# Substitutions in a minibinder against a DUF4189 domain-containing protein

The target was a DUF4189 domain-containing protein from Thiotrichales.

Target sequence: MQTITRITLLLASTISLTTTFISTAYAGDLYGAIAYSQAERVYGYSYNYNSRGEAETVALQNCLSRLSNDGSECSVELWFKNSYGALAQGDDGFGTGYGQYKQEAQLQALEKCQQYTTNCDIIETIGTD

Starting binder sequence: SAEIERLKGELAEAVKNGATPLILFRHMVKLAHAGMSADDRIAHLKTQIIKNGVDMKVYELLEKLFREFDAEMQKKANQ

A model of the two together, with the target as the first chain:
């Protein structure tokens, strides 16, 4: 004999959630980000911002300002804190990386780029000295 | 030192096992922090790459990047 399980349907009231993301940044922390458009192969970046949200927004705005086509998009591909970020680009793809050292960020970006394409080269390295 | 000899062995094992340039770079940073000189670190890496038949382009990339790393670390130490 199996017990009949009562299924109680709770009507979910639609709650308009105004999601406020409070970024927790410690005093003296410096953020950066990289945004990229695969369709147009352009990018934007930011560094030395006091919050992740500001860094991501600036990188995205800079990428969007470089677009030529109305239907093209940018997306934030990397954010980093108190460190370096790098972007590699190959024939048909890209990669990002970060690290405490410029060379670490560059090698990570190259490794990720090489997973998807060939002829990967570093096209940008940024961060806080 | 015993720490440097241990870390040299770890780098050698990583090269033997086909570790990526990123992983090899991180091993080289550990040797730098342990006090091994730039010339000695680079010579040890070269020896391991040749011994294990790794593409010499990997060595050339890592030498270039590690020379840049050492220059940057020296600049920060002088500030």
């Amino acid at each position: 004999m199996q017990t009949i399980t009562r299924i109680t349907l709770l009507l979910a009231s639609t709650i308009s959630l105004t999601t406020t993301f409070i970024s927790t940044a410690y005093a003296g922390d410096l953020y950066g980000a990289i945004a990229y458009s695969q369709a147009e192969r352009v990018y934007g970046y930011s560094y030395n911002y006091n919050s992740r949200g500001e860094a991501e927004t600036v990188a995205l705005q800079n990428c969007l300002s470089r677009l030529s086509n109305d239907g093209s998009e940018c997306s934030v591909e990397l954010w980093f804190k108190n460190s370096y970020g790098a972007l590699a680009q190959g024939d048909d793809g890209f990669g990002t990386g970060y690290g405490q050292y410029k060379q670490e960020a560059q090698l990570q970006a190259l490794e990720k780029c090489q997973q998807y394409t060939t002829n990967c080269d570093i096209i940008e390295t940024i961060g806080t000295d | 030192s015993a720490e440097i000899e241990r870390l040299k062995g770890e780098l050698a094992e990583a090269v033997k096992n086909g570790a990526t340039p990123l992983i090899l770079f991180r091993h080289m940073v550990k040797l730098a922090h342990a006090g091994m000189s730039a010339d000695d670190r680079i010579a040890h890496l070269k020896t391991q790459i040749i011994k294990n038949g790794v593409d010499m382009k990997v060595y050339e990339l890592l030498e270039k990047l590690f020379r840049e790393f050492d220059a940057e670390m020296q600049k920060k130490a002088n500030q």

All structures and binding changes here came from a computational model, not from measurement.

## H33F+L65S

This variant ranked far worse than the starting design. In the original binder, H33 hydrogen-bonded to target Y101, and L65 lay against target Q103 and L107. The variant could not be placed reliably on the target, so its contacts could not explain the drop. The starting design remained the current lead.

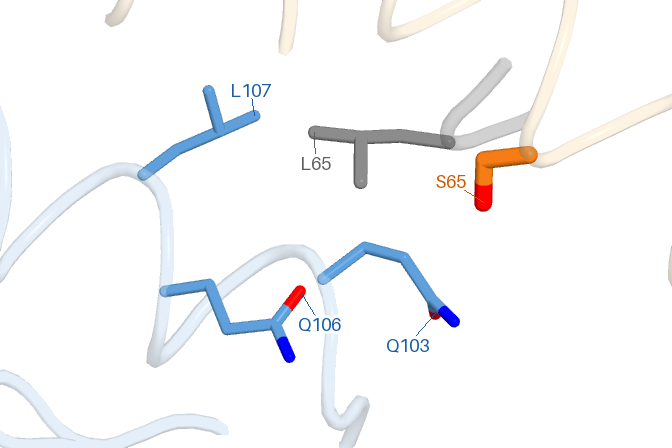
L65S laid onto the starting pose, with the old side chain gray, the new one orange, and target Q103, Q106 and L107 blue. Throughout, dashed lines are the polar contacts of just the one model drawn; a bond that most other predictions lack is treated as absent in the text.

## R41I+E72D

The pair was predicted to bind more tightly and became the current lead, carrying both substitutions forward. Binder position 41, in helix 3, had no stable contact with the target before or after. In helix 4, D72 kept the hydrogen bond that E72 had made to target Q103. The shorter acid may have held that bond with less loss of flexibility, but neither substitution was tested alone.

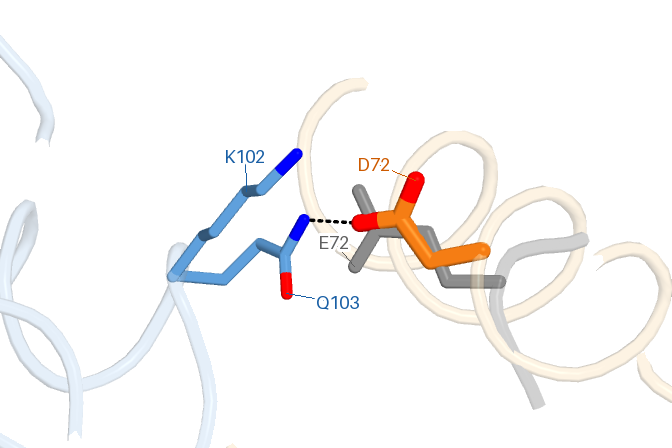
E72D beside target K102 and Q103.

## L65S+D72N

Predicted binding was weaker than for the current lead. In binder helix 4, S65 still met target Q103 but lost leucine's contact with target L107. N72 gave up the hydrogen bond to target Q103 and only grazed the surface. Either the lost nonpolar packing or the lost bond could have mattered, despite new packing between binder E68 and target Q103.

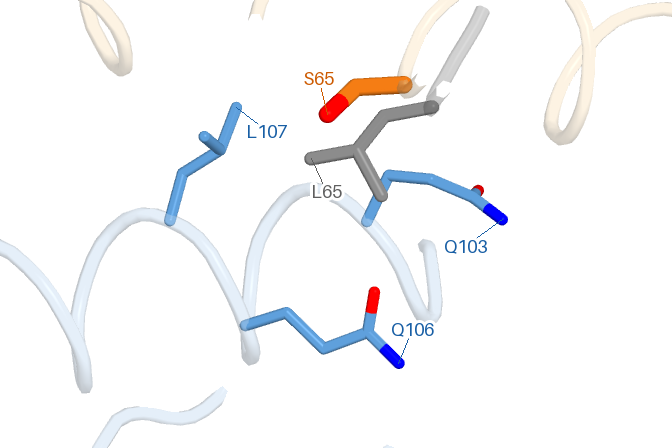
L65S with target Q103, Q106 and L107.

## L22A+L62V+K76R

By the model, this variant was far less likely to bind than the current lead. L22, in binder helix 2, had rested on target E104 and L107, whereas alanine hardly reached the target. In helix 4, V62 lost a marginal contact with target L107, and R76 gained a hydrogen bond to target Y84. Removing most of the L22 side chain plausibly outweighed that new bond.

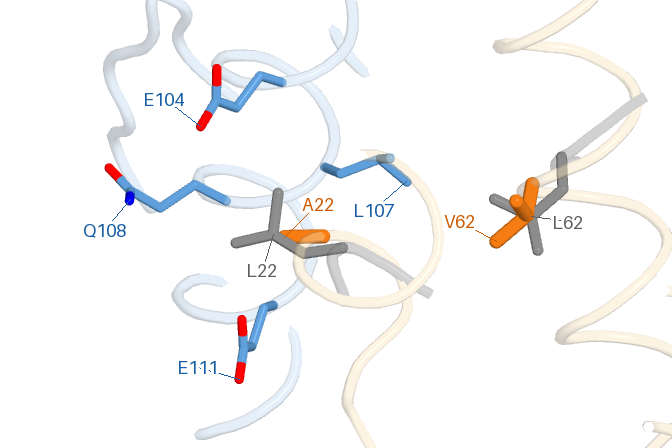
L22A and L62V with target E104, L107, Q108 and E111.

## L22V+H33K

The variant ranked about level with the current lead and was not kept. Binder V22 lost contact with target E104 but still covered target L107, while K33 took over histidine's hydrogen bond to target Y101. Binder F25, R26 and E68 added packing. Both replacements seemed to preserve the useful chemistry: a nonpolar group at 22 and a hydrogen-bonding group at 33.

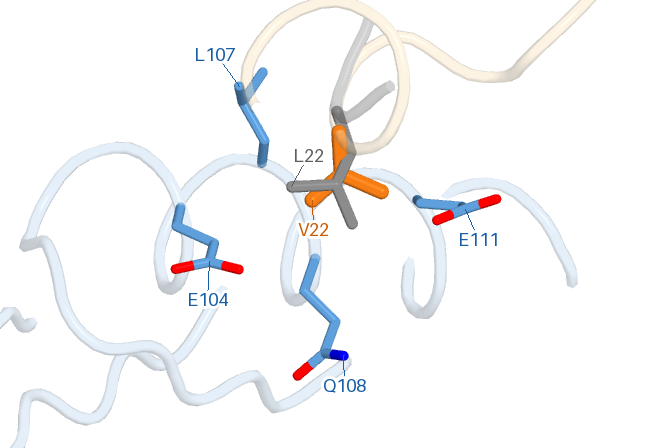
L22V near target E104, L107, Q108 and E111.

## F25W+E68D+F69L

These substitutions ranked far worse than the current lead. W25, in binder helix 2, retained phenylalanine's contacts with target Q103, E104 and L107. In helix 4, D68 settled against target Q103, while L69 left it and kept only target Y101. Binder T20 and L22 lost their packing, although the L22 backbone gained a hydrogen bond to target E111. The bulkier tryptophan may have shifted that end of the interface.

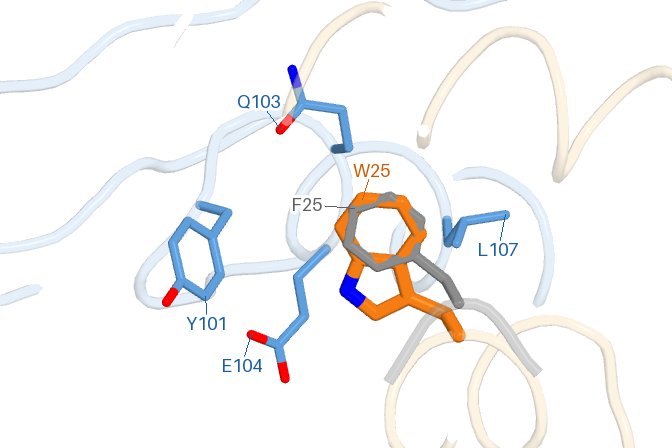
F25W among target Y101, Q103, E104 and L107.

## F25Y+E68N

The model predicted much weaker binding than for the current lead. Binder Y25 kept the ring's packing and added a hydrogen bond to target Q103, which N68 also met more fully than E68 had. At target E111, binder T20 lost its packing and L22 gained a backbone hydrogen bond. These contacts did not readily explain so large a drop, though burying a hydroxyl group can be costly.

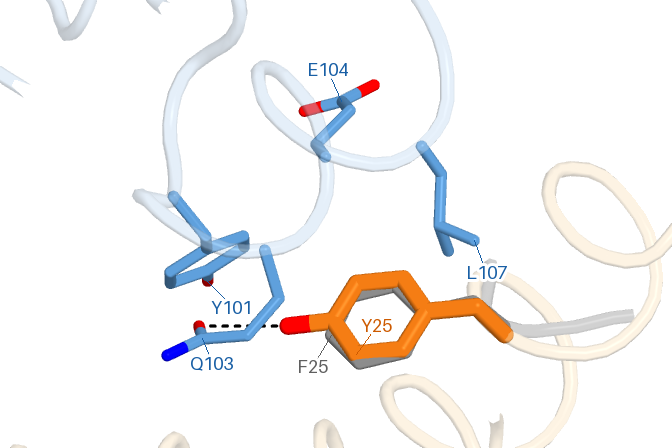
F25Y with target Y101, Q103, E104 and L107.

## F69L+K76S

This pair in binder helix 4 ranked worse than the current lead. F69 had spanned target Y101 and Q103, but leucine reached only the tyrosine. S76 lost lysine's faint contacts with target Y84 and D129. Binder L61 also parted from target L110, and binder M73 from target Y101, suggesting that the broad ring at 69 helped seat the helix.

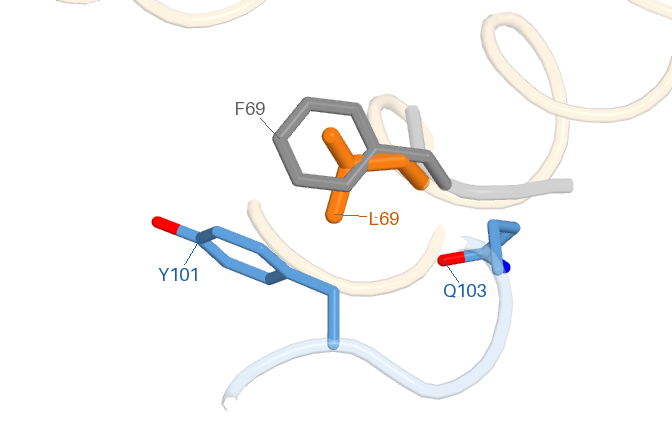
F69L beside target Y101 and Q103.

## T20H+M73F

Relative to the current lead, the variant was much less likely to bind, by the model. H20, in a binder loop, lay against target E111 as threonine had. In helix 4, F73 lost methionine's contact with target Y101. Binder D72 also lost its hydrogen bond to target Q103, and binder L61 its packing against target L110. A rigid ring may have fitted poorly where a flexible chain had lain.

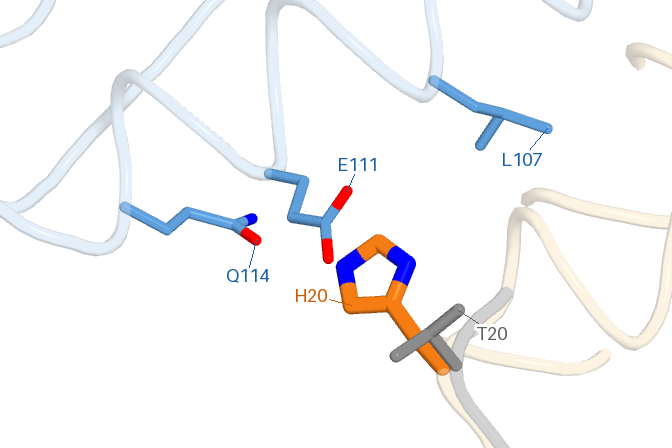
T20H near target L107, E111 and Q114.

## R26A+K76D

The variant was predicted to bind more weakly than the current lead. Alanine removed the salt bridge between R26, in binder helix 2, and target E104. D76 lost lysine's light contacts with target Y84 and D129. Both substitutions removed positive charge near acidic target residues, which probably reduced electrostatic attraction.

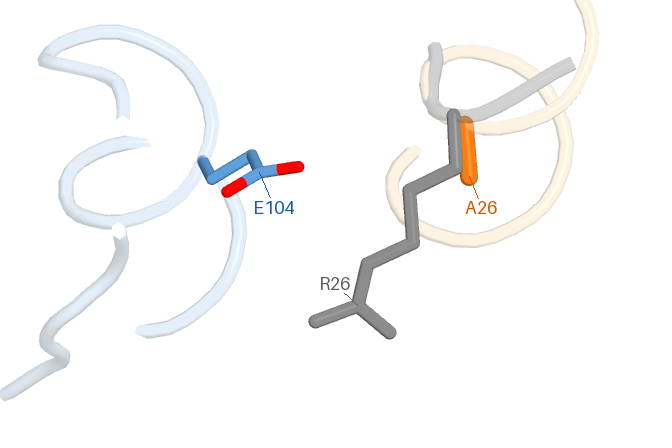
R26A with target E104.

## L61I+F69V

Together these ranked far worse than the current lead. Binder L61 had packed against target L107 and L110, whereas I61 only brushed the former. V69 still met target Y101 and Q103, but binder D72 lost its hydrogen bond. Both new side chains were β-branched and may have suited helix 4 and its packing less well. New hydrogen bonds from binder T20 and L22 to target E111 did not compensate.

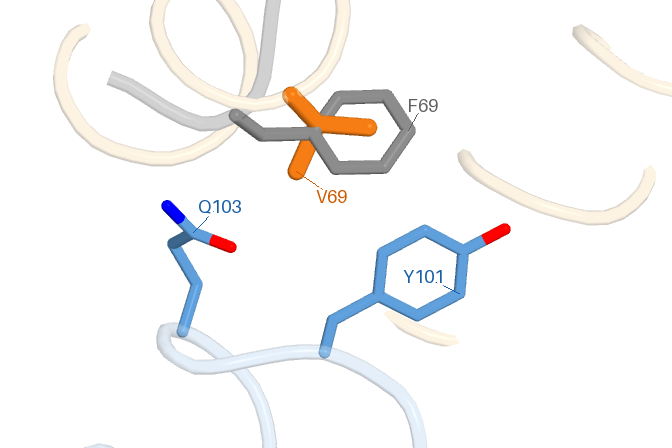
F69V beside target Y101 and Q103.

## F25M+L65V

Modelled binding was weaker than for the current lead. Binder M25 kept contact with target L107 but lost the ring's reach to target Q103 and E104, while V65 retained leucine's partners, target Q103 and L107. The binder's R26 salt bridge and L61 contact with target L110 also disappeared. Methionine probably covered this patch less fully than a flat ring.

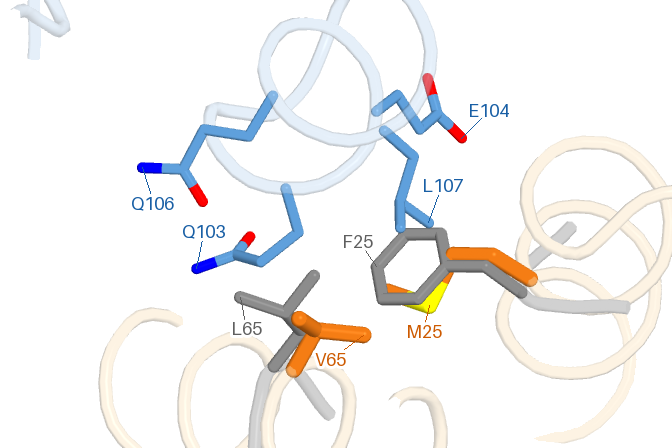
F25M and L65V with target Q103, E104, Q106 and L107.

## L22Q+L65N+K76Y

By the model, binding was far less likely than with the current lead. Binder Q22 lay against target E104 and Q108, leaving target L107. N65 still touched target Q103 and L107, and Y76, like lysine, made only glancing contact. Replacing two leucines with polar amides likely deprived target L107 of suitable nonpolar neighbors.

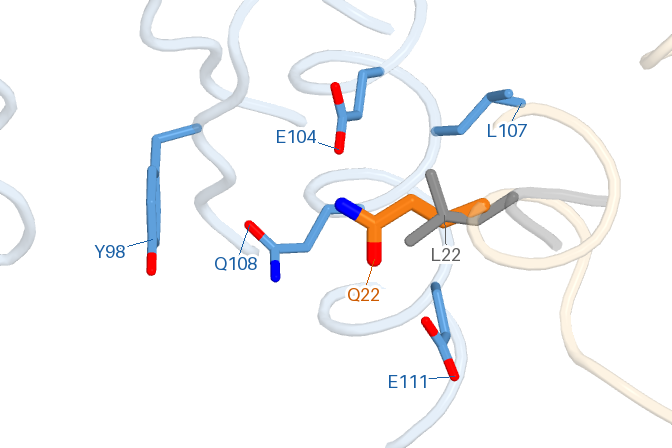
L22Q among target Y98, E104, L107, Q108 and E111.

## L65R+F69Y

This variant ranked worse than the current lead. Both binder positions kept their packing partners, and R65 added a hydrogen bond to target Q106, although binder L61 lost target L110. The contacts gave no clear cause. One possibility was that placing a charge beside target L107 cost more than the new bond returned.

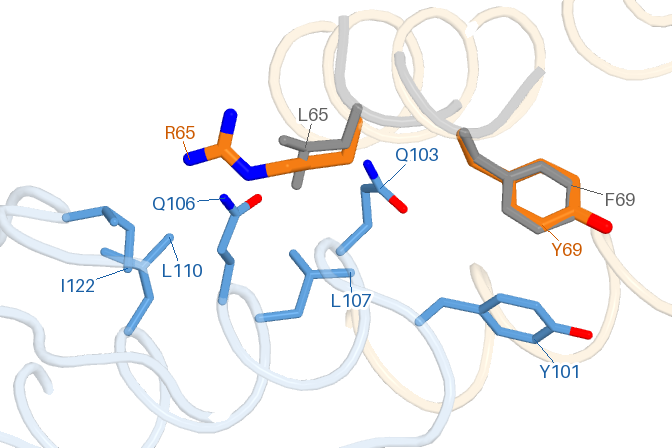
L65R and F69Y with target Y101, Q103, Q106, L107 and L110.

## T20S+F69W+D72N

The combination was predicted to bind more weakly than the current lead. Binder S20 only skimmed target E111, where threonine had packed, and N72 again lost the hydrogen bond to target Q103. W69 still spanned target Y101 and Q103, but binder V29 and M73 lost contact with that tyrosine, perhaps displaced by the larger ring.

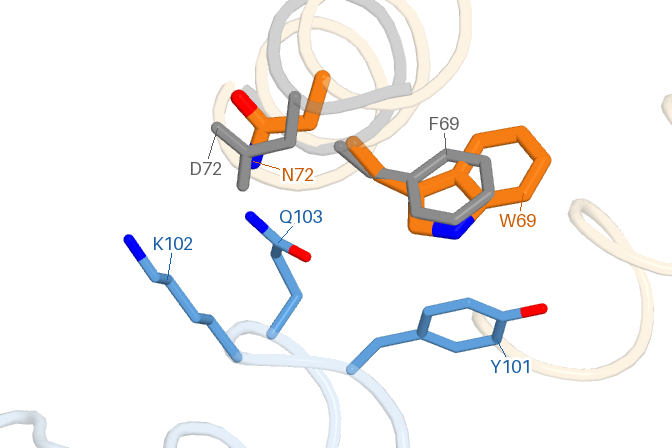
F69W and D72N near target Y101, K102 and Q103.

## L22K+M73I

Against the current lead, this pair ranked far worse. Binder K22 touched target E104 without forming a salt bridge and lost leucine's packing against target L107. I73 lost methionine's contact with target Y101. The cost plausibly came from uncovering both of these target side chains.

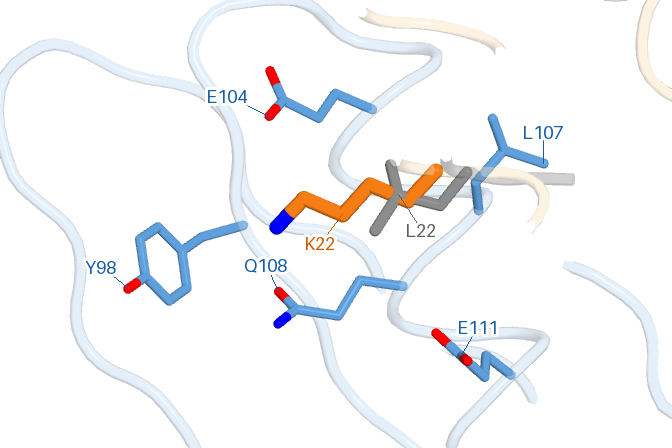
L22K with target Y98, E104, L107, Q108 and E111.

## R26K+I50E+M73E

The variant was predicted to bind more tightly and replaced the current lead. Binder K26 preserved the salt bridge to target E104 and added packing against it. E73 lay against target Y101 as methionine had, perhaps because both chains were long and flexible. Position 50, in binder helix 3, had no stable target contact either way. Binder L22 gained a backbone hydrogen bond to target E111, but poorer variants had shown that too. No single substitution could be credited.

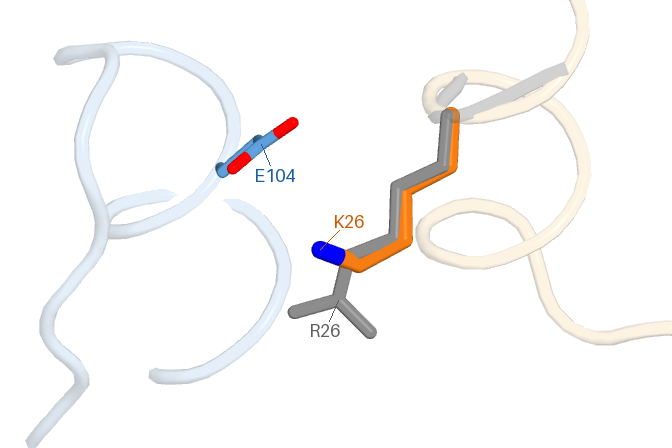
R26K beside target E104.

## The final design and what the predictions favored

The best design carried R26K+R41I+I50E+E72D+M73E. It ranked far better than the start, and its interface was predicted with confidence.

Final binder sequence: SAEIERLKGELAEAVKNGATPLILFKHMVKLAHAGMSADDIIAHLKTQIEKNGVDMKVYELLEKLFREFDADEQKKANQ

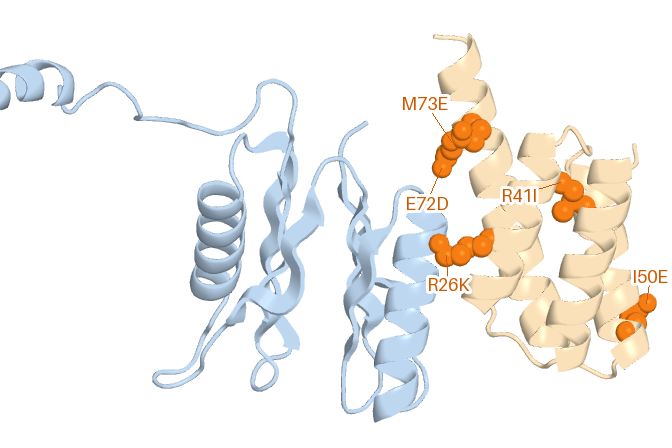
The final complex, with the target pale blue, the binder pale orange, and side chains that differ from the start as orange spheres.

Because substitutions always came in groups, the preferences at each position remained inferences. The predictions favored nonpolar cover for target L107 from binder L22, F25, L61 and L65. Valine appeared tolerable at 22, whereas variants with alanine there, or polar residues at 22 or 65, ranked worse. Phenylalanine was favored at binder positions 25 and 69, the latter spanning target Y101 and Q103. Every variant replacing either ring ranked worse, even with another aromatic.

Around this core, the predictions favored a positive charge at binder position 26 for target E104, an acid at 72 for target Q103, and threonine at 20 for target E111. Target Y101 was best served by binder V29, a hydrogen-bonding residue at 33, and a flexible chain at 73 rather than phenylalanine or isoleucine. The main trade to avoid was giving up nonpolar packing for an extra hydrogen bond.